# Reading the Surface of FlgN, One Edit at a Time

Let's begin with an arginine. It sits in a loop near the far end of our target, positively charged, with a phenylalanine right beside it, so charge and grease meet at one spot. The target is FlgN, a flagellar protein from Neobacillus thermocopriae; proteins of this family act as chaperones for the proteins that join the flagellar hook to its filament. Against it we set a 69-residue minibinder, essentially two helices joined by an acidic loop.

Target, FlgN: MGSVKLIIRVMETLLEAHKKLLDVAKEERLALVNGDMSAIHSILYRVNSCTDEIQQLEEERKRLIAEYLKENGHAGSAITVEEILDFLVDEEAKTNLNLIASQLRDVINEIRVINDNNQQLIQSSISYIQYSIGMFVSKEPSIGYGPMKTNRFTSLLDAKI

Starting binder: MKKKLKKLKNLLYPLMPELKKLIKKIEKEEKEAEDDDDDDEEKEVLKEVKKELKRMLDFVAALYARQSR

Predicted structure:
């Protein structure tokens, strides 16, 4: 029916919005690996844009589902796609909506995995920076380092960030 | 997830003043090398170290800004 088509359309748009967010997360991974500070700044704006879009679409999805359930005599707190599947009579619409929901869950899971990886990369960068700072703090005018005065910086100068 | 992001911010925030302190130390050493009439090799190494510390500071600041949203 017409309201089911609107729910399918908003779910398709949600899927595409999450695919955009996944692309941004992948670009963040590359920026972290390469130490690309300009890219990291750009990613902040893009994440905000994607998450704002997703939030608006989720509000629209919830509204459309509530309207569908109300029209079909099921007022209440149910707001998920899974909850309306039991009420759908149109098998083609039910199959289509199940497919989109499955694809969306897969993309969301991919986003979670790469975000976890990105956080590990950030922690590694922090550990490297803490180690580098520790080298400077613990460097003493110590024995054996006279001719190696400039060598105390070798690890820092060879490091990639 | 949100708890993990706050932990990262807490780790990043104090690194910025520590890096700034190190940069000031290198700047002081750089000035002392000029006064001692030391060879150009030492001055060039200190210049490169300062450059890398500044890049590291910029990197930490960018990461902190990303986590702060």
């Amino acid at each position: 029916m017409g309201s089911v088509k609107l729910i399918i359309r908003v779910m398709e748009t949600l899927l595409e919005a999450h695919k955009k967010l996944l692309d941004v997360a992948k670009e963040e991974r590359l920026a972290l690996v390469n130490g690309d500070m300009s890219a990291i700044h750009s990613i902040l704006y893009r994440v905000n844009s994607c998450t704002d879009e997703i939030q608006q679409l989720e509000e629209e999805r919830k509204r459309l589902i509530a309207e569908y359930l109300k029209e079909n005599g099921h007022a209440g707190s149910a707001i998920t796609v899974e909850e309306i599947l039991d009420f759908l009579v149109d098998e083609e619409a039910k199959t289509n909506l199940n497919l989109i929901a499955s694809q969306l869950r897969d993309v969301i899971n991919e986003i979670r995995v790469i975000n976890d990886n990105n956080q590990q990369l950030i922690q590694s960068s922090i550990s490297y920076i803490q180690y580098s700072i520790g080298m400077f703090v613990s460097k003493e005018p110590s024995i054996g380092y006279g001719p190696m005065k400039t060598n105390r910086f070798t690890s820092l100068l060879d490091a990639k960030i | 997830m949100k708890k993990k992001l706050k932990k990262l911010k807490n780790l990043l925030y104090p690194l910025m003043p520590e890096l700034k302190k190190l940069i000031k130390k290198i700047e002081k050493e750089e000035k002392e090398a000029e006064d001692d009439d030391d060879d150009d090799e030492e001055k060039e190494v200190l210049k490169e170290v300062k450059k890398e510390l500044k890049r590291m500071l910029d990197f930490v600041a960018a990461l902190y800004a990303r986590q702060s949203r």

That arginine is the target's Arg152, and its neighbor is Phe153. Elsewhere the site is mostly helical: a greasy stripe through Ile126, Ile129, Ile133 and Phe136, a polar patch at Gln119 and Gln123, and an acid, Glu28. Everything here, structures and verdicts alike, is computed; nothing has been measured. Each mutant is compared with the incumbent, the best design so far, and replaces it only if it is predicted to bind better. Try guessing each result before I give it.

## 1. Mutant K2S

We start near the front of the binder's helix 1, where Lys2 has no steady contact with the target. The edit swaps its long, charged chain for a small, polar serine. The calculation neither favors nor disfavors it, and the incumbent stays. Ser2 finds no steady contact either, which probably explains the even result.

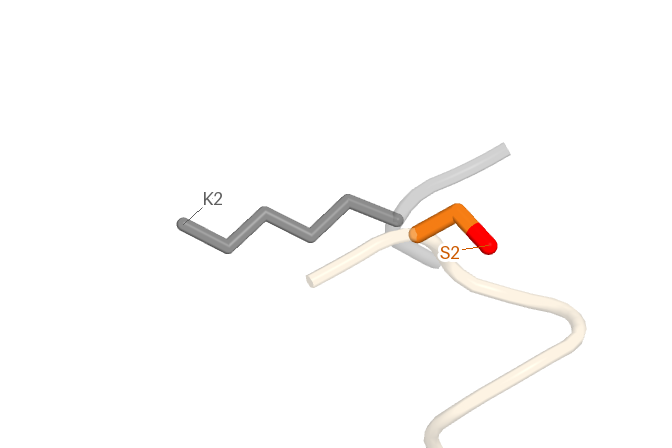
Close-up of K2S, with the old side chain in gray and the new one in orange; no target residue is close enough to be drawn in blue. In every panel, a dashed line is a polar contact in that particular model; the text follows the consensus of the predictions, so the two can differ.

## 2. Mutant R55F

Arg55, on the binder's helix 2, only grazes the target's Met37. The edit puts a flat aromatic ring there. The mutant is predicted to bind about as well as the incumbent, which is retained. Phe55 now rests against the target's Gly35 and Met37, but the salt bridge from the binder's Glu42 to the target's Lys149 is absent from this model. Gain and loss may offset each other.

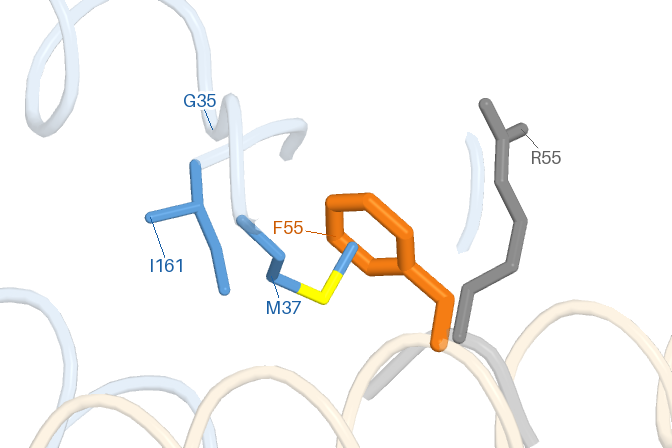
Close-up of R55F, with Gly35, Met37 and Ile161 of the target.

## 3. Mutant M1K

The binder's first residue, Met1, lies in a loop and makes slight contact with the target's Arg112, Asp116 and Gln119. The edit trades it for a charged lysine. It is expected to hurt, so the incumbent holds its place. The model doesn't place Lys1 reliably, so the contacts can't tell us why.

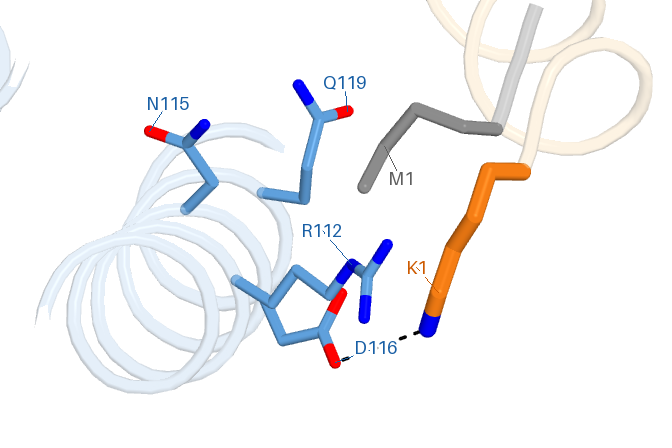
Close-up of M1K, with Arg112, Asn115, Asp116 and Gln119 of the target.

## 4. Mutant L12R with R66Y

Two edits arrive together. On helix 1, the binder's Leu12 packs against the target's Ile126, and L12R gives it a charge. On helix 2, Arg66 pairs with the target's Glu28 and lies along Leu44 and Val47; R66Y removes that charge and adds a ring. Together they are predicted to weaken binding severely, and the incumbent is unchanged. Neither new residue has a trustworthy placement. A charge facing Ile126 and a lost partner for Glu28 are both plausible culprits, but this mutant can't separate them.

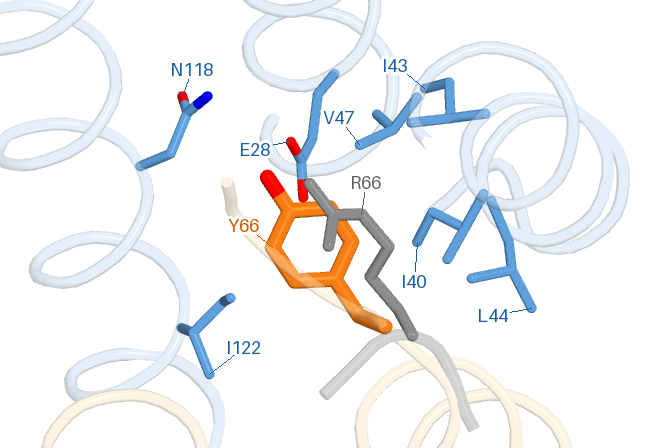
Close-up of R66Y, laid onto the earlier design's pose, with Glu28, Ile40, Ile43, Leu44, Val47, Asn118 and Ile122 of the target.

## 5. Mutant L8Q

Back on helix 1, the binder's Leu8 packs against the target's Gln119, Ile122 and Gln123. The edit replaces this greasy side chain with a polar one of similar length. It is favored by the calculation, and L8Q becomes part of the new incumbent. Gln8 hydrogen-bonds to the target's Gln123 and still touches Ile126. The binder's Gln67 also gains a hydrogen bond to the target's Gln119. The likely reason is polarity: glutamine can satisfy a polar neighbor that leucine can't.

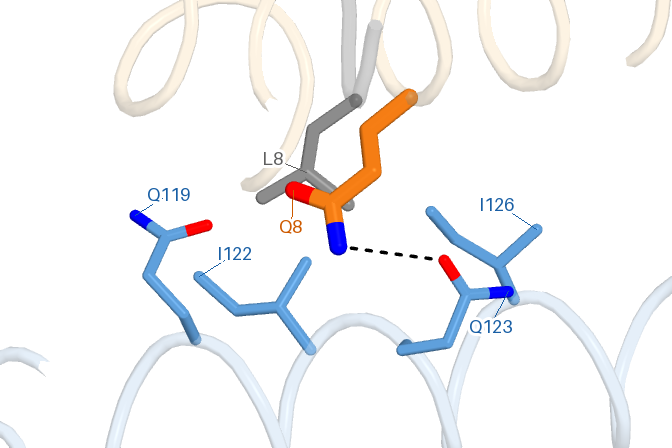
Close-up of L8Q, with Gln119, Ile122, Gln123 and Ile126 of the target.

## 6. Mutant E42N

Glu42 opens the binder's helix 2 and makes both a salt bridge and packing contacts with the target's Lys149. Asparagine is shorter and uncharged. This edit is computed to be unfavorable, so we keep the incumbent. Asn42 merely grazes Lys149, and the binder's Arg69 loses its salt bridge to the target's Glu28. Losing the negative charge opposite a lysine is the probable cause.

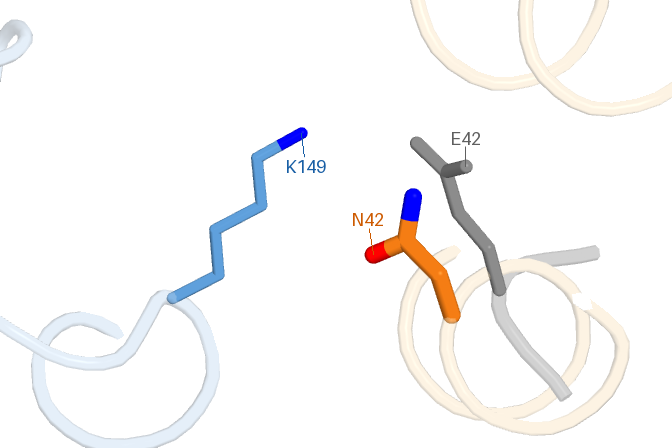
Close-up of E42N, with Lys149 of the target.

## 7. Mutant E48N

Glu48, also on helix 2, has only a light touch on the target's Leu157. The edit again turns an acid into a neutral amide. This time the predicted effect on binding is neutral, and the incumbent remains. Asn48 touches Leu157 just as lightly, so there was probably little contact to lose.

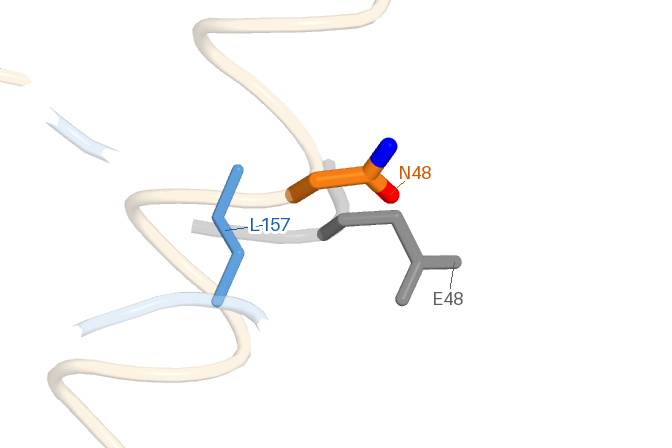
Close-up of E48N, with Leu157 of the target.

## 8. Mutant L46V

The binder's Leu46, on helix 2, packs against the target's Phe153. Valine is still greasy, only smaller. The mutant is predicted to bind worse, leaving the incumbent in place. Val46 hardly reaches Phe153, as its smaller size would suggest. Contacts elsewhere go too, including the salt bridge between the binder's Glu29 and the target's Arg152.

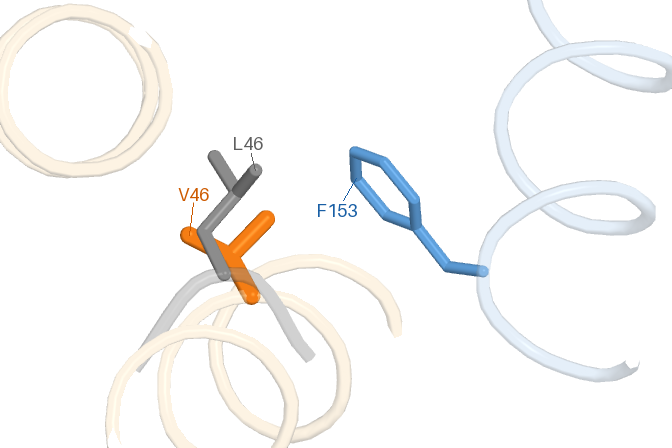
Close-up of L46V, with Phe153 of the target.

## 9. Mutant E42Q

We return to Glu42 and its salt bridge with the target's Lys149. Glutamine nearly matches glutamate in size but carries no charge. The edit is disfavored by the calculation, and the incumbent stands. Gln42 holds no steady contact, and the binder's Val45 and Leu46 lose their packing on the target's Phe153. With size nearly constant, the missing charge is again the simplest suspect.

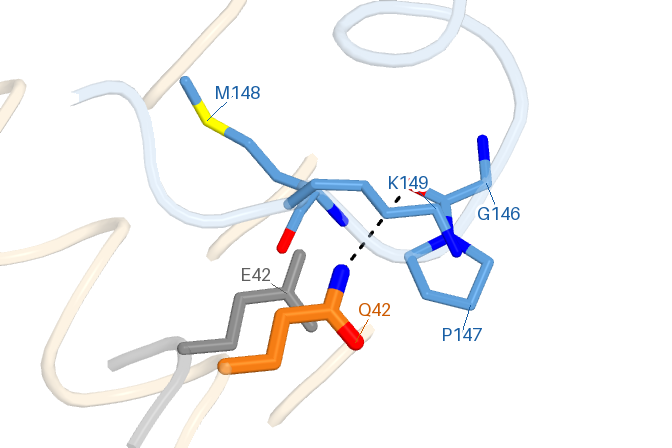
Close-up of E42Q, with Gly146, Pro147, Met148 and Lys149 of the target.

## 10. Mutant K4R with L11Q

Another pair, both on helix 1. The binder's Lys4 lightly touches the target's Gln119 and Gln120, and K4R keeps its positive charge. Leu11 packs on the target's Ile126, and L11Q makes it polar. The pair is expected to help, and both edits join the incumbent. Arg4 forms a salt bridge with the target's Asp116 and packs on Gln119; Gln11 hydrogen-bonds to Gln123 and keeps its contact with Ile126. Charge and polarity both look well matched, but how much each edit contributes is unknown.

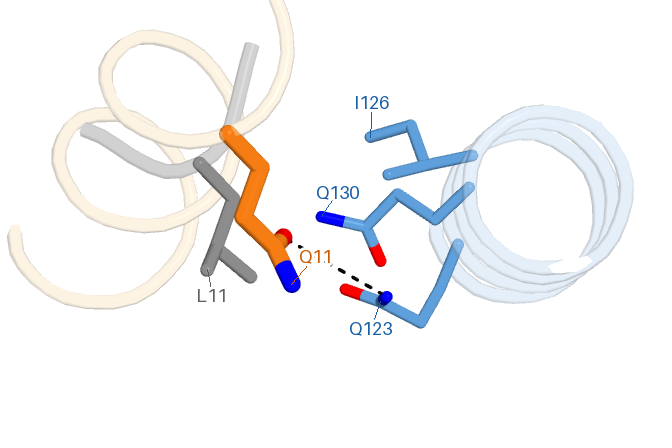
Close-up of L11Q, with Gln123, Ile126 and Gln130 of the target.

## 11. Mutant E18A

Glu18, midway along helix 1, brushes the target's Ile133. Alanine cuts the side chain to a stub and removes its charge. The mutant is predicted to bind about equally well, and the incumbent carries on. Ala18 has no steady contact. Since the acid had only a greasy neighbor, its charge was probably doing little here.

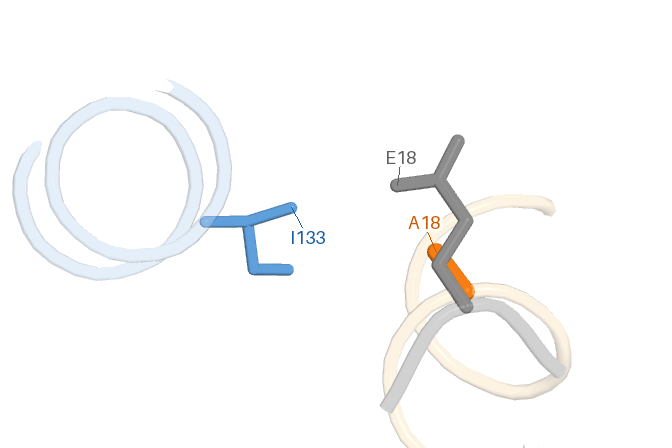
Close-up of E18A, with Ile133 of the target.

## 12. Mutant V49E

On helix 2, the binder's Val49 packs on the target's Phe153, Leu156 and Leu157. The edit places an acid in these greasy surroundings. It is predicted to strengthen binding, and V49E is carried forward in a new incumbent. Glu49 forms a salt bridge with the target's Arg152, hydrogen-bonds to that residue's backbone, and packs on Phe136, Asn151 and Phe153. Some contacts are lost elsewhere, among them a salt bridge from the binder's Lys25 to the target's Glu140. Opposite charge beside Arg152 is the likely benefit.

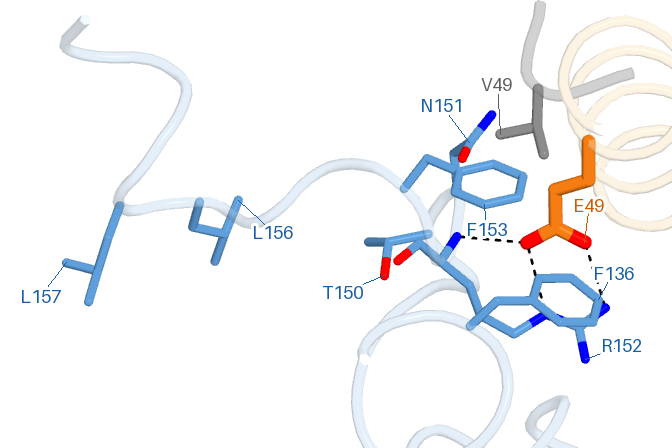
Close-up of V49E, with Phe136, Thr150, Asn151, Arg152, Phe153, Leu156 and Leu157 of the target.

## 13. Mutant E29K with L53Q

The binder's Glu29, on helix 1, packs on the target's Pro141 and pairs with Arg152; E29K reverses its charge. Leu53, on helix 2, packs on the target's Phe136 and Phe153; L53Q makes it polar. The combination is computed to be unfavorable, so neither edit is kept. Lys29 has no steady contact, and Gln53 just grazes Phe136. Like charges near Arg152 and a polar group among aromatics could each contribute, but the two aren't separated.

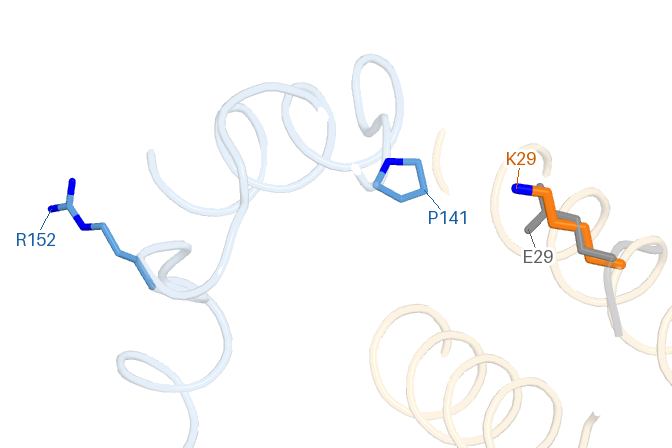
Close-up of E29K, with Pro141 and Arg152 of the target.

## 14. Mutant D58E

Asp58, on helix 2, lightly touches the target's Met37. Glutamate has the same charge on a slightly longer chain. The calculation sees no real difference, and the incumbent stays. Glu58 meets Met37 just as lightly, in keeping with so modest a change.

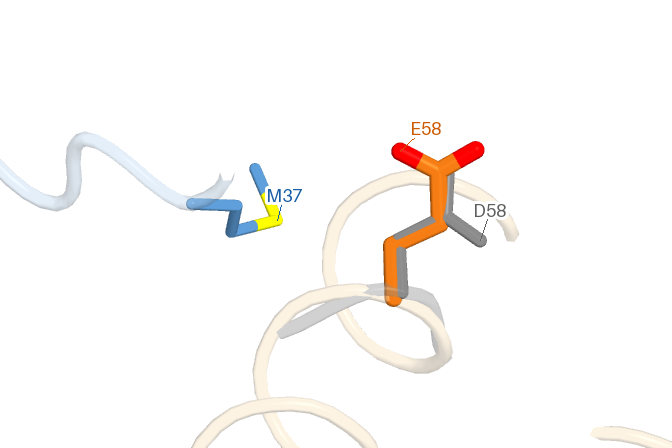
Close-up of D58E, with Met37 of the target.

## 15. Mutant L12F

Here is Leu12 again, packed on the target's Ile126. This edit stays greasy but brings in a bulkier aromatic ring. It is predicted to weaken binding by a wide margin, and the incumbent is untouched. Phe12 still packs on Ile126, yet the binder's Arg4 loses its contacts with the target's Asp116 and Gln119. Perhaps the ring is too large for this position.

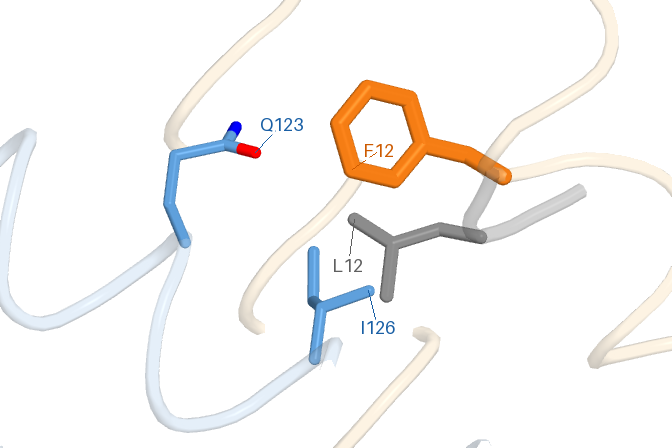
Close-up of L12F, with Gln123 and Ile126 of the target.

## 16. Mutant L63M

Leu63, on helix 2, lightly touches a greasy group on the target: Leu32, Ile40, Ile122 and Ile129, along with Ser125. Methionine is similarly greasy but more flexible. The mutant is predicted to bind on a par with the incumbent, which is kept. Met63 packs on Leu32 and Ile122, while a few contacts shift elsewhere. Similar chemistry probably gives a similar result.

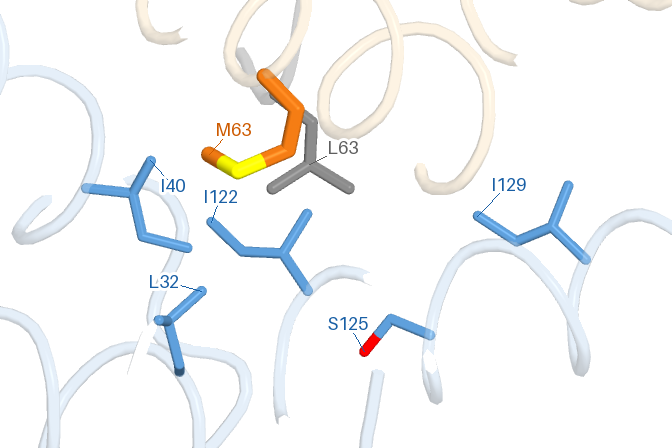
Close-up of L63M, with Leu32, Ile40, Ile122, Ser125 and Ile129 of the target.

## The design we end with

The overall best is the incumbent set by V49E, which also carries L8Q, K4R and L11Q. It is predicted to bind far better than the starting design.

Final binder: MKKRLKKQKNQLYPLMPELKKLIKKIEKEEKEAEDDDDDDEEKEVLKEEKKELKRMLDFVAALYARQSR

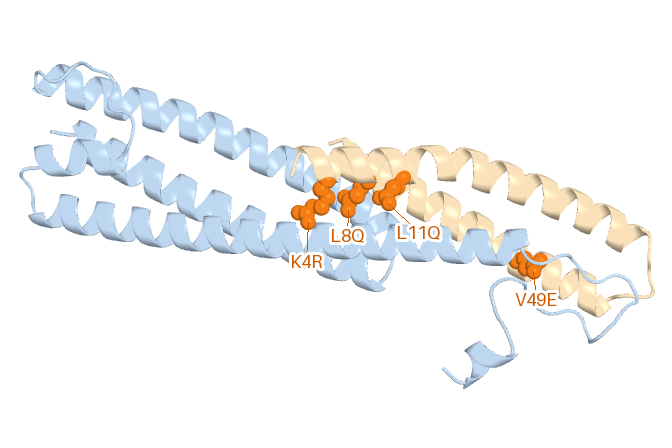
The whole final complex, with the target in pale blue, the binder in pale orange and the side chains that differ from the start as orange spheres.

## What this target wants from a binder

At the front of helix 1, the predictions favor polar side chains facing the target's Gln119 and Gln123. Glutamine at position 8 earns that on its own; Arg4, facing Asp116, and Gln11 are supported only as a pair.

Deeper in the helix, keep leucine at position 12. Phenylalanine is strongly disfavored there, and arginine fared just as badly, though alongside R66Y. Leu19, Leu22 and Ile26 cover the target's Ile133, Phe136 and Val137, so greasy side chains look sensible, but no edit tested them.

Helix 2 needs acids in the right places. Glu42 faces Lys149, and both neutral replacements are predicted to bind worse. Glu49 faces Arg152 and is favored over valine. Leucine is preferred to valine at position 46. Keeping Glu29 and Leu53 is prudent, though they were only changed together. Arg66 suits Glu28 by charge, but its one edit came with L12R.

Positions 2, 18, 48, 55, 58 and 63 tolerated the single edits tried, so they offer room for other needs. Avoid lysine at position 1, extra bulk at 12, and the loss of negative charge opposite Lys149. The broader lesson is to read the neighbor first: an acid adds little beside Ile133 but is predicted to matter beside Arg152.